How does an antibody hold a surface where positive charges, negative charges and greasy side chains lie close together? That is the problem posed by this site on a bacterial protein of the low molecular weight protein tyrosine phosphatase family. Its loops and helices present arginines, acids and exposed aromatic rings, so a side chain that suits one neighbour may be unwelcome to the next.

Target sequence: MHGNPINILFVCSRNQWRSPTAERIYRKDDRFNVRSAGVSASARKRVPDRDITWADVIIAMDSSHADRLRPMIRRTLSQVTLHTLDVPDLYQFMDPELVNLLRDRIEGVFT

Starting antibody Fv, heavy and light variable domains: VH: QVQLQHSGGGLEQPGGSLRISCAASGFSVEDYWISWVRQAPGKGLQWVSTIHIRRNVIHYADSVRGRFTVSRDTSKNMVYLQMNSLRVEDTALYYCVKQDSDDEFWGQGTLVTVSS VL: DIQMTQSPATLSVSPGETVTLSCRASQSLDIGLAWYRHKAGQAPMILVSGYSTRASGAPARFSGSGYGTEFTLTITSLQSEDFAVYYCLQQEEYPWTFGQGTKVEVK

Here is the predicted structure of the unmutated complex.
Amino acid sequence: MHGNPINILFVCSRNQWRSPTAERIYRKDDRFNVRSAGVSASARKRVPDRDITWADVIIAMDSSHADRLRPMIRRTLSQVTLHTLDVPDLYQFMDPELVNLLRDRIEGVFT
Amino acid sequence: QVQLQHSGGGLEQPGGSLRISCAASGFSVEDYWISWVRQAPGKGLQWVSTIHIRRNVIHYADSVRGRFTVSRDTSKNMVYLQMNSLRVEDTALYYCVKQDSDDEFWGQGTLVTVSS
Amino acid sequence: DIQMTQSPATLSVSPGETVTLSCRASQSLDIGLAWYRHKAGQAPMILVSGYSTRASGAPARFSGSGYGTEFTLTITSLQSEDFAVYYCLQQEEYPWTFGQGTKVEVK
């Protein structure tokens, strides 16, 4: 394999719909190692410090998620790059429209 | 403060029609996923349909497709289930359910009885 | 379509016990699994979504776990209101399908 895969952490609120969809669609993509998590205390998987330090890039689904992440990134002293996609909470898990939207926006982060 | 108020239940004959309603307060029905779930007497829960008004997305269970239609009146903040060609097996307590990625709220249900 | 099978069908237990309910899917699920408690005369109450996320308002004694096709709901220290029917629901793909239910009743 040429070069190391990029480590991406996808983040939304409770890690139920948007960020798990992003993880699912990139799960088998050799360019990336992917994880997902949520910023809510009640998330399926809360964002752990180890995922922040593991990530090369954090992709937040909207600005409220990014706002919650910034103090956590500062606390870990991570040099991770944070991107925000502006994907609204209008989609259930693996919604075909969400899949298309996420592909378009995530590919735009890496071009 | 979120509330879902049911109305429109009752008794019908097989082959008849009935419209049941779910009135929402505390949120706009067009911004959330709204589902219908039913429970026949002595039976488990069964998913019936799901709509997102703003997304213009509607899904139906196979057992009701072609007979039931979900519609809405956004000026009244209401969702409807129009039930046509009713069968005895459509007898159930019908719930409307509001969902987003964070929360889920259930109405108390309305009873639909289909019998000769 | 994804079929959901719950076990046991009925569970007879005493208050204060810890119980584990099982739900098996006919196909692998990634995250689209929810658990509900349904007491007679009340609307169903969501307990867990995303197979392991405790729902807002669900008591801390409820926890969900699983992966692939096998999922569990654990109830620690059963309370009187927990004697009810429990359903799993897959929301991984349409049509959404419930399991047939597990009745938890007092011994």

All structures and binding effects described here come from computational prediction, not from laboratory measurement. Residues are numbered sequentially along each chain, without an antibody numbering scheme. Antibody residues are marked heavy or light. Each mutant is built on the current lead and compared with it, beginning with the starting design.

## Mutant 1: heavy D100N and light I31L

Heavy Asp100, in CDR-H3, sits near the like-charged target Asp89. Light Ile31, in CDR-L1, rests against target Gln16, Pro20, Arg44 and Phe93. Would a mutant with heavy D100N and light I31L bind less well than the starting design?

Prediction: No, it would bind better, and it becomes the current lead.

Heavy Asn100 only grazes target Trp17 and Asp89, while light Leu31 keeps Pro20 and Phe93. Elsewhere, heavy His52 gains contact with target Leu90 and heavy Gln99 with Trp17, though some polar contacts go. Relieving charge repulsion plausibly helps, but this pair cannot show which change deserves the credit.

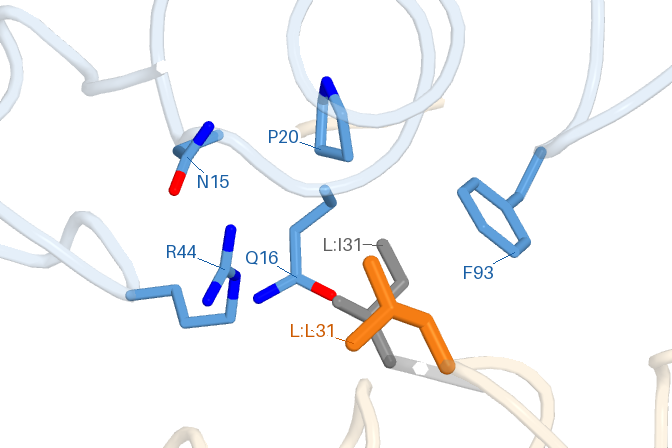
Light I31L near target Gln16, Pro20, Arg44 and Phe93, with the old side chain gray, the new one orange and target residues blue. Only one of the repeated predictions is pictured each time, with dashes for its possible hydrogen bonds; the discussion ignores those that don't recur across predictions.

## Mutant 2: heavy S101R

Heavy Ser101, in CDR-H3, lies against target Trp17 and hydrogen-bonds to target Asp89 through both side chain and backbone. Is binding lost with S101R?

Prediction: Yes, binding declines sharply, and the lead stands.

The mutant cannot be placed reliably on the target. Arginine might seem a natural partner for an aspartate, but it is probably too long here, and target Arg14 and Arg18 are nearby.

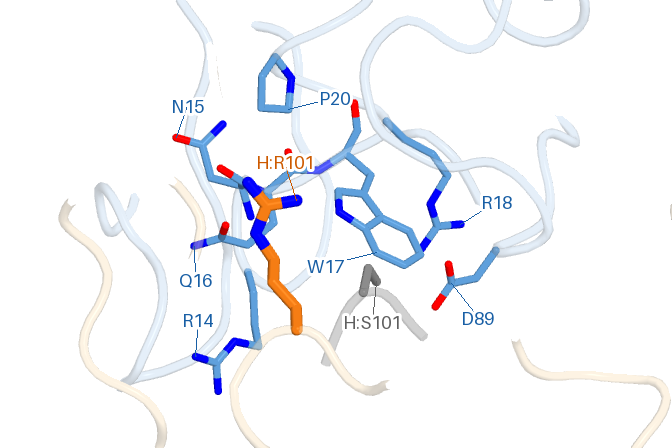
Heavy S101R, overlaid on the earlier design's pose, near target Arg14, Trp17, Arg18 and Asp89.

## Mutant 3: heavy R55M

Heavy Arg55, in CDR-H2, forms salt bridges with target Asp95 and Glu97, hydrogen-bonds to the Leu90 backbone, and leans on Leu90, Tyr91 and Glu97. Is R55M likely to hurt the interaction?

Prediction: Yes, it likely hurts badly, so the change is dropped.

No dependable binding geometry emerges. Methionine keeps a long, flexible chain but has neither charge nor hydrogen-bond donors, which suggests that this acidic patch needs arginine's polar tip.

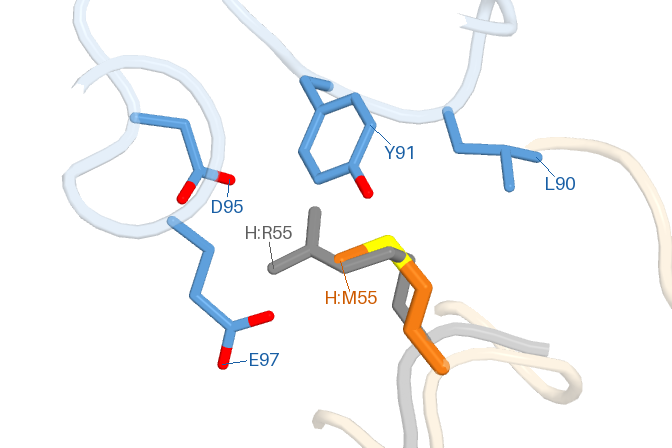
Heavy R55M, overlaid on the earlier design's pose, beside target Leu90, Tyr91, Asp95 and Glu97.

## Mutant 4: heavy R55M and light S56Q

Here R55M, at the heavy arginine bridging target Asp95 and Glu97, comes with light S56Q. Light Ser56, in CDR-L2, only brushes target Arg14. Does binding go up, go down or stay flat?

Prediction: Down, by a long way. Neither change is kept.

Again the complex is uncertain. Heavy R55M does this much alone, so we learn only that light Gln56 does not rescue it.

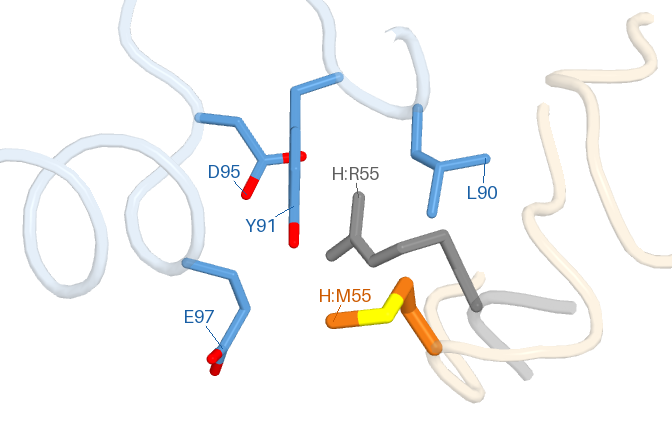
Heavy R55M with target Leu90, Tyr91, Asp95 and Glu97.

## Mutant 5: light G50V

Light Gly50, in CDR-L2, makes only glancing contact with target Gln16. Does G50V cost us anything in binding?

Prediction: Yes, some binding is lost, and glycine stays.

Valine reaches target Gln16 and Arg44, and light Ser49 gains a hydrogen bond to Gln16. However, light Thr53 loses its hold on Gln16, and heavy His52 leaves target Leu90. The added bulk seems to displace useful contacts.

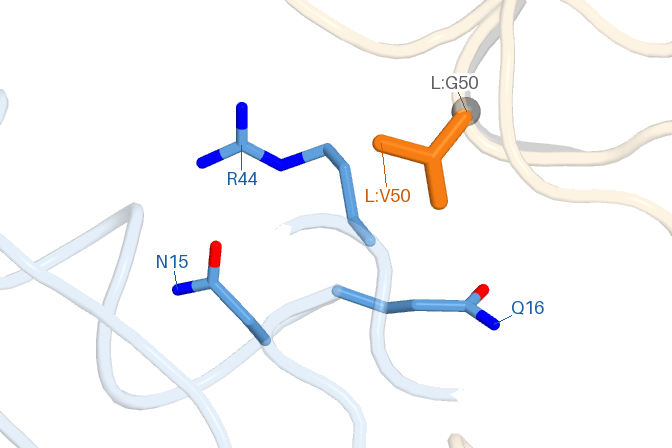
Light G50V beside target Asn15, Gln16 and Arg44.

## Mutant 6: heavy Q99W

Heavy Gln99, in CDR-H3, sits against target Trp17. Following Q99W, how does the mutant compare with the current lead?

Prediction: It binds far worse and is set aside.

The tryptophan touches target Trp17 and Gln92, but heavy His52 comes away from target Leu90, and heavy Arg55 no longer lies against target Glu97. The large ring may shift CDR-H2 out of its seat.

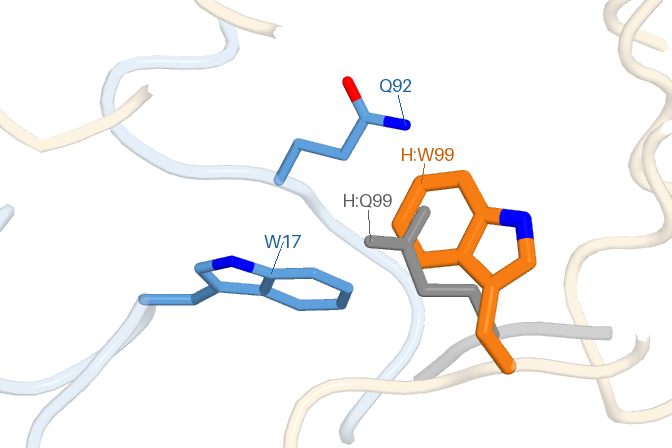
Heavy Q99W with target Trp17 and Gln92.

## Mutant 7: heavy V29L

Heavy Val29, in CDR-H1, has no lasting contact with the target. Would the V29L mutant bind less well than the current lead?

Prediction: No, it would bind better, and it takes over as the lead.

Leucine does not engage the target either, and the visible gain is distant, between light Leu31 and target Arg44. Better internal support for the loop is conceivable, but the contacts do not explain the result.

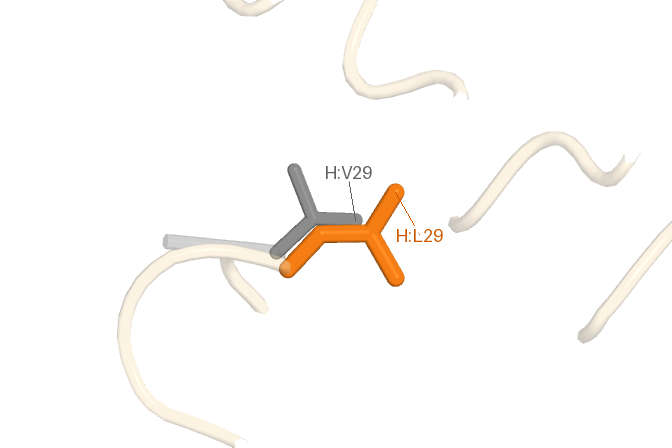
Heavy V29L, with no target residue close enough to draw.

## Mutant 8: light Q91M

Light Gln91, in CDR-L3, also makes no consistent target contact. Is binding lost with Q91M?

Prediction: Yes, binding declines, so glutamine remains.

Methionine stays clear of the target, yet heavy Gln99 loses target Trp17 and light Asp30 no longer rests against target Arg24. The glutamine may help position neighbouring loops.

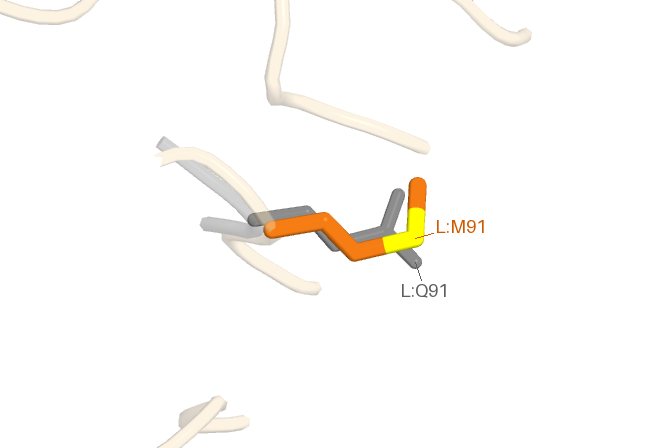
Light Q91M, with no target residue near enough to show.

## Mutant 9: light L31I

Light Leu31 now nestles against target Pro20, Arg44 and Phe93. Is L31I, a return to the starting residue, likely to hurt the interaction?

Prediction: Yes, it likely hurts a great deal, and leucine is retained.

Isoleucine keeps those partners and adds target Gln16. Light Asp30 even regains a salt bridge to target Arg27, but heavy His52 loses target Leu90. Branching next to the backbone may alter how the whole antibody sits. This reversal supports leucine in its own right, and shows that more contacts need not mean a better design.

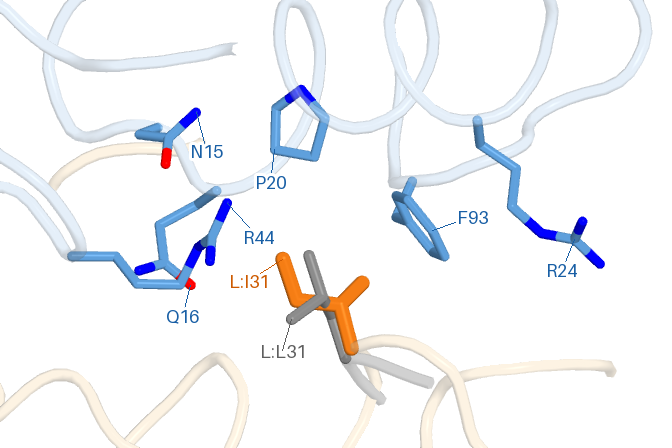
Light L31I among target Gln16, Pro20, Arg24, Arg44 and Phe93.

## Mutant 10: light D30K and light R54K

Light Asp30, in CDR-L1, forms a salt bridge with target Arg24 and lies against Arg24 and Phe93. Light Arg54, in CDR-L2, hydrogen-bonds through its backbone to target Arg14. With D30K and R54K, is binding up, down or flat?

Prediction: Down. The current lead keeps its place.

Light Lys54 preserves the backbone bond. Light Lys30 touches the same residues but sets a positive charge beside target Arg24, while heavy His52 and Gln99 lose their contacts. Repulsion is a likely cause, though the changes are not separated.

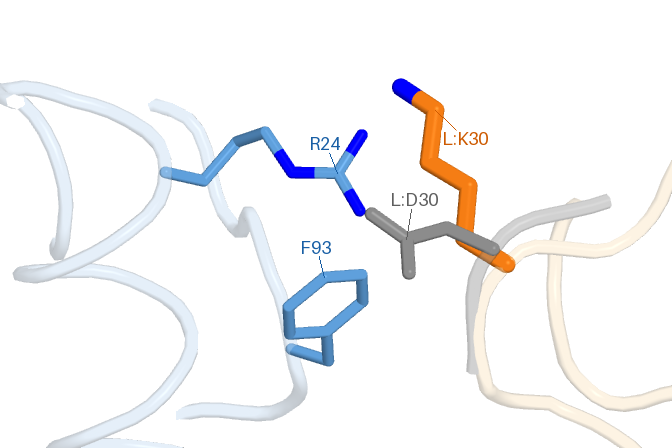
Light D30K next to target Arg24 and Phe93.

## Mutant 11: heavy H52S

Heavy His52, in CDR-H2, presses against target Leu90. Does H52S cost us any binding?

Prediction: Yes, a great deal is lost, and histidine stays.

The mutant finds no trustworthy position on the target. Serine is probably too small to replace the ring's fit against the leucine.

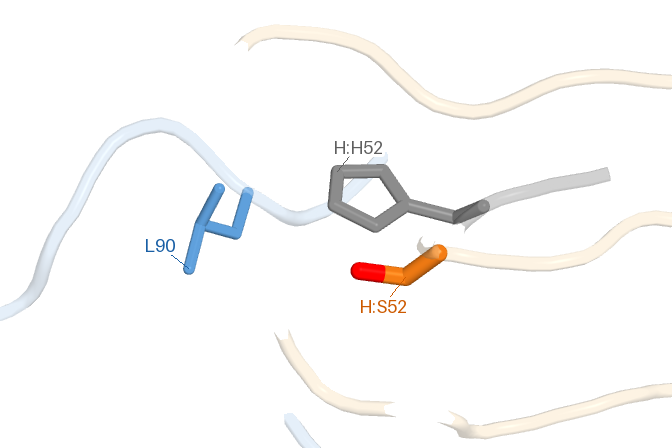
Heavy H52S beside target Leu90.

## Mutant 12: light R54D

Light Arg54 meets target Arg14 through a backbone hydrogen bond. After R54D, how does binding compare with the current lead's?

Prediction: It is worse, and the change is not adopted.

Aspartate makes the same bond, so the contacts offer no explanation. An acid near an arginine-bearing loop is evidently no guarantee of improvement.

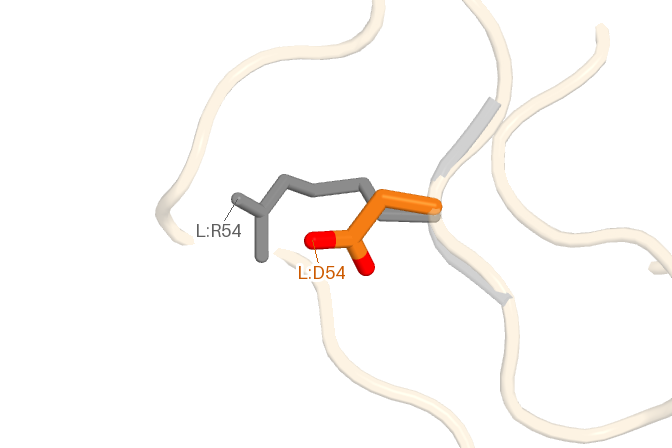
Light R54D, with no target residue within drawing range.

## Mutant 13: heavy R54L

Heavy Arg54, in CDR-H2, lies along target Leu90. Would the R54L mutant bind less well than the current lead?

Prediction: Yes, less well, so arginine is kept.

The new leucine scarcely reaches target Leu90. Although two leucines match chemically, arginine's longer chain probably spans the gap better.

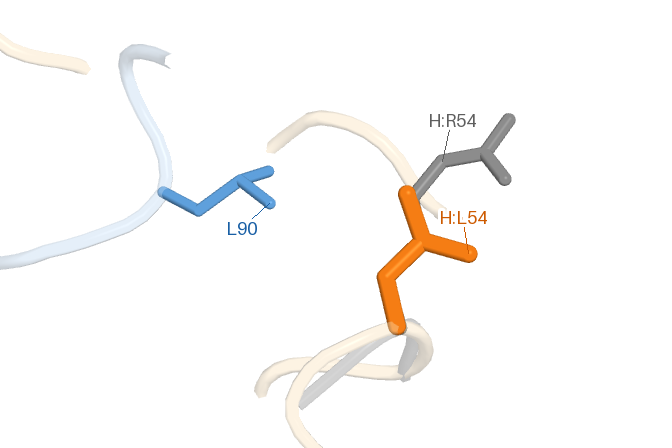
Heavy R54L near target Leu90.

## Mutant 14: heavy N100E and heavy S101G

Heavy Asn100 skims target Trp17 and Asp89, while heavy Ser101 touches Trp17 and hydrogen-bonds to Asp89. Is binding lost with N100E and S101G together?

Prediction: Yes, it declines steeply, and both are discarded.

No reliable arrangement of the complex appears. Glutamate returns a negative charge to the vicinity of target Asp89, while glycine removes a hydroxyl and may loosen the loop. Either could be responsible.

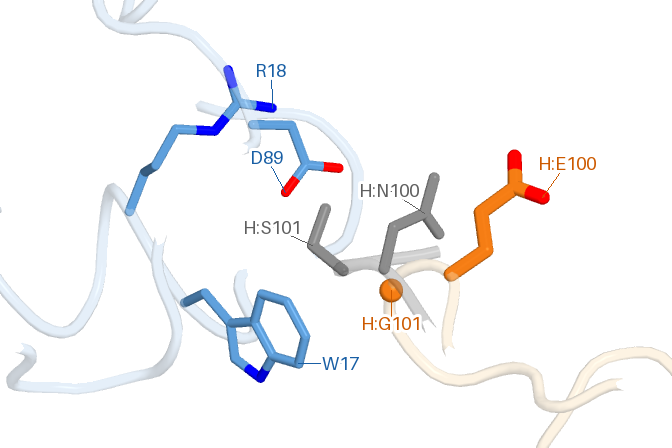
Heavy N100E and S101G, overlaid on the earlier design's pose, near target Trp17, Arg18 and Asp89.

## Mutant 15: light S49H and light T53F

Light Ser49, a framework residue, grazes target Arg14 and Gln16. Light Thr53, in CDR-L2, hydrogen-bonds to target Gln16 and contacts Gln16 and Arg44. Are S49H and T53F likely to hurt the interaction?

Prediction: Yes, probably severely. The lead is unchanged.

The antibody's placement becomes uncertain. The rings may crowd this polar corner, and phenylalanine cannot make threonine's hydrogen bond, but the blame cannot be divided.

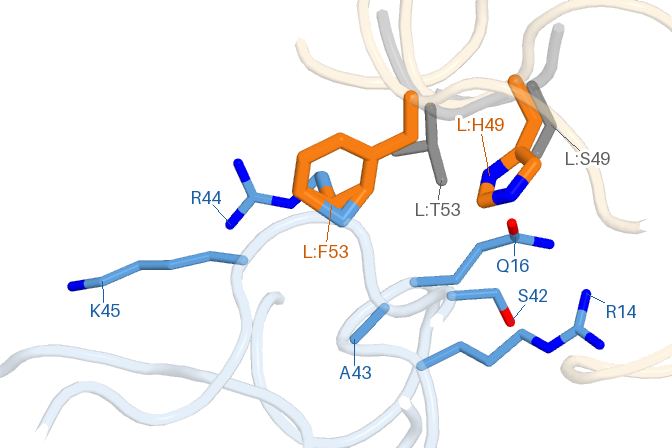
Light S49H and T53F near target Arg14, Gln16, Ser42 and Arg44.

## Mutant 16: light E92L

Light Glu92, in CDR-L3, has only slight contact with target Phe93 in the current lead. Does E92L send binding up, send it down or leave it flat?

Prediction: Up. This mutant becomes the current lead.

Leucine settles against target Phe93, although heavy Asp102 loses a hydrogen bond to target Ser13. A nonpolar side chain presumably covers the exposed ring better than a carboxylate, which prefers water.

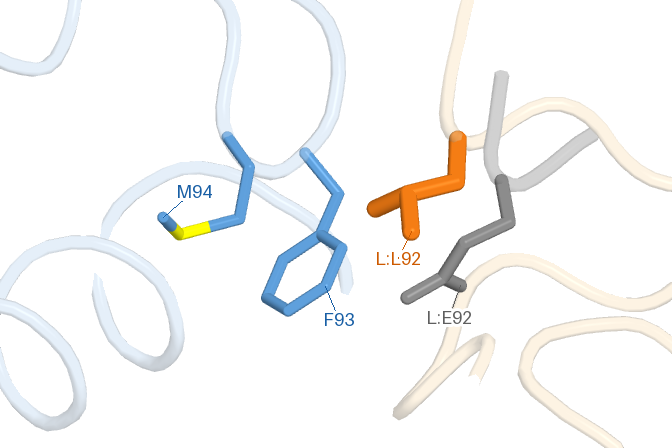
Light E92L beside target Phe93 and Met94.

## Mutant 17: heavy H52Y

Heavy His52 still rests on target Leu90. Does H52Y cost us anything in binding?

Prediction: Yes, much is lost, and the lead keeps histidine.

Tyrosine merely brushes target Leu90, Tyr91, Gln92 and Asp95. Despite gains by light Asp30 and Gln91, heavy Gln99 leaves target Trp17, and hydrogen bonds vanish between the heavy Ser101 backbone and target Asp89 and between light Tyr94 and target Gln92. With serine also disfavored, this position seems to need histidine's intermediate size or particular polarity.

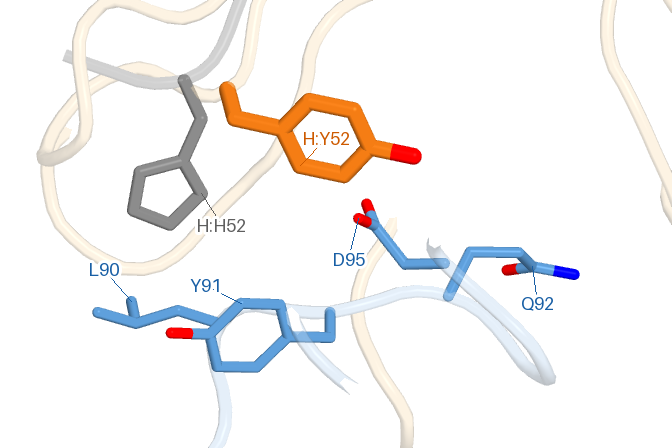
Heavy H52Y with target Leu90, Tyr91, Gln92 and Asp95.

## Mutant 18: heavy S101A

Heavy Ser101 touches target Trp17 and holds target Asp89 by side-chain and backbone hydrogen bonds. Following S101A, how does the mutant compare with the current lead?

Prediction: It binds far worse, so serine stays.

Alanine keeps the Trp17 contact but loses the bonds to Asp89. Alongside the arginine and glycine mutants, this points to a need for a small side chain with a hydroxyl.

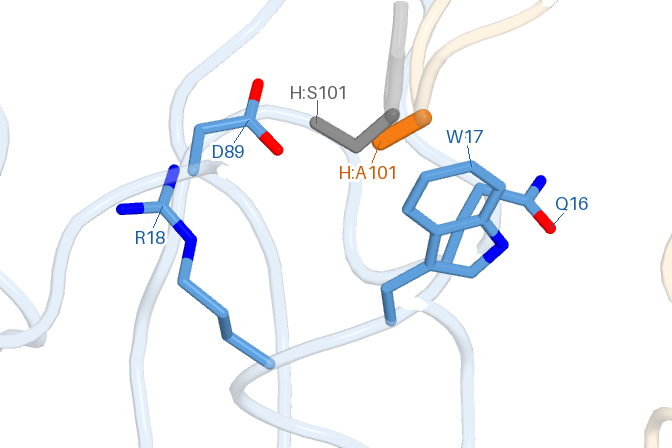
Heavy S101A near target Gln16, Trp17, Arg18 and Asp89.

## The resulting design

The best design overall is mutant 16, carrying heavy V29L and D100N with light I31L and E92L. It is predicted to bind far better than the starting design, and its interface is modelled with confidence.

Final sequences: VH: QVQLQHSGGGLEQPGGSLRISCAASGFSLEDYWISWVRQAPGKGLQWVSTIHIRRNVIHYADSVRGRFTVSRDTSKNMVYLQMNSLRVEDTALYYCVKQNSDDEFWGQGTLVTVSS VL: DIQMTQSPATLSVSPGETVTLSCRASQSLDLGLAWYRHKAGQAPMILVSGYSTRASGAPARFSGSGYGTEFTLTITSLQSEDFAVYYCLQQLEYPWTFGQGTKVEVK

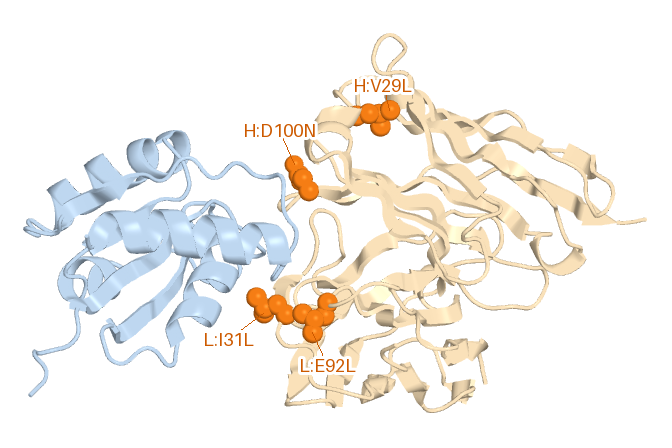
The whole final complex, with the target pale blue, the antibody pale orange and side chains that differ from the start as orange spheres.

## What this target wants

The predictions favor precise polar partners for the target's acids: heavy Arg55 for Asp95 and Glu97, and the small hydroxyl of heavy Ser101 for Asp89. Neutral heavy Asn100 accompanies them, though it is never tested alone.

Target Leu90 is best covered by heavy His52 and the long heavy Arg54, and target Trp17 by the modestly sized heavy Gln99. Heavy Trp33 touches both, while light Tyr94 and Trp96 meet target Gln92 and heavy Asp102 meets target Arg14, but these four are never varied.

Around target Phe93, the predictions favor leucines at light 31 and 92, with the acidic light Asp30 facing target Arg24. Near target Gln16, they favor small residues such as light Gly50 and Thr53. Heavy Leu29, light Gln91 and light Arg54 are also preferred, for less clear reasons.

They argue against stripping the polar groups from heavy 55 or 101, adding bulk at heavy 52, 99 or 101 or light 50, and probably placing like charges together. Above all, they caution against buying new contacts at the expense of those that already seat the antibody.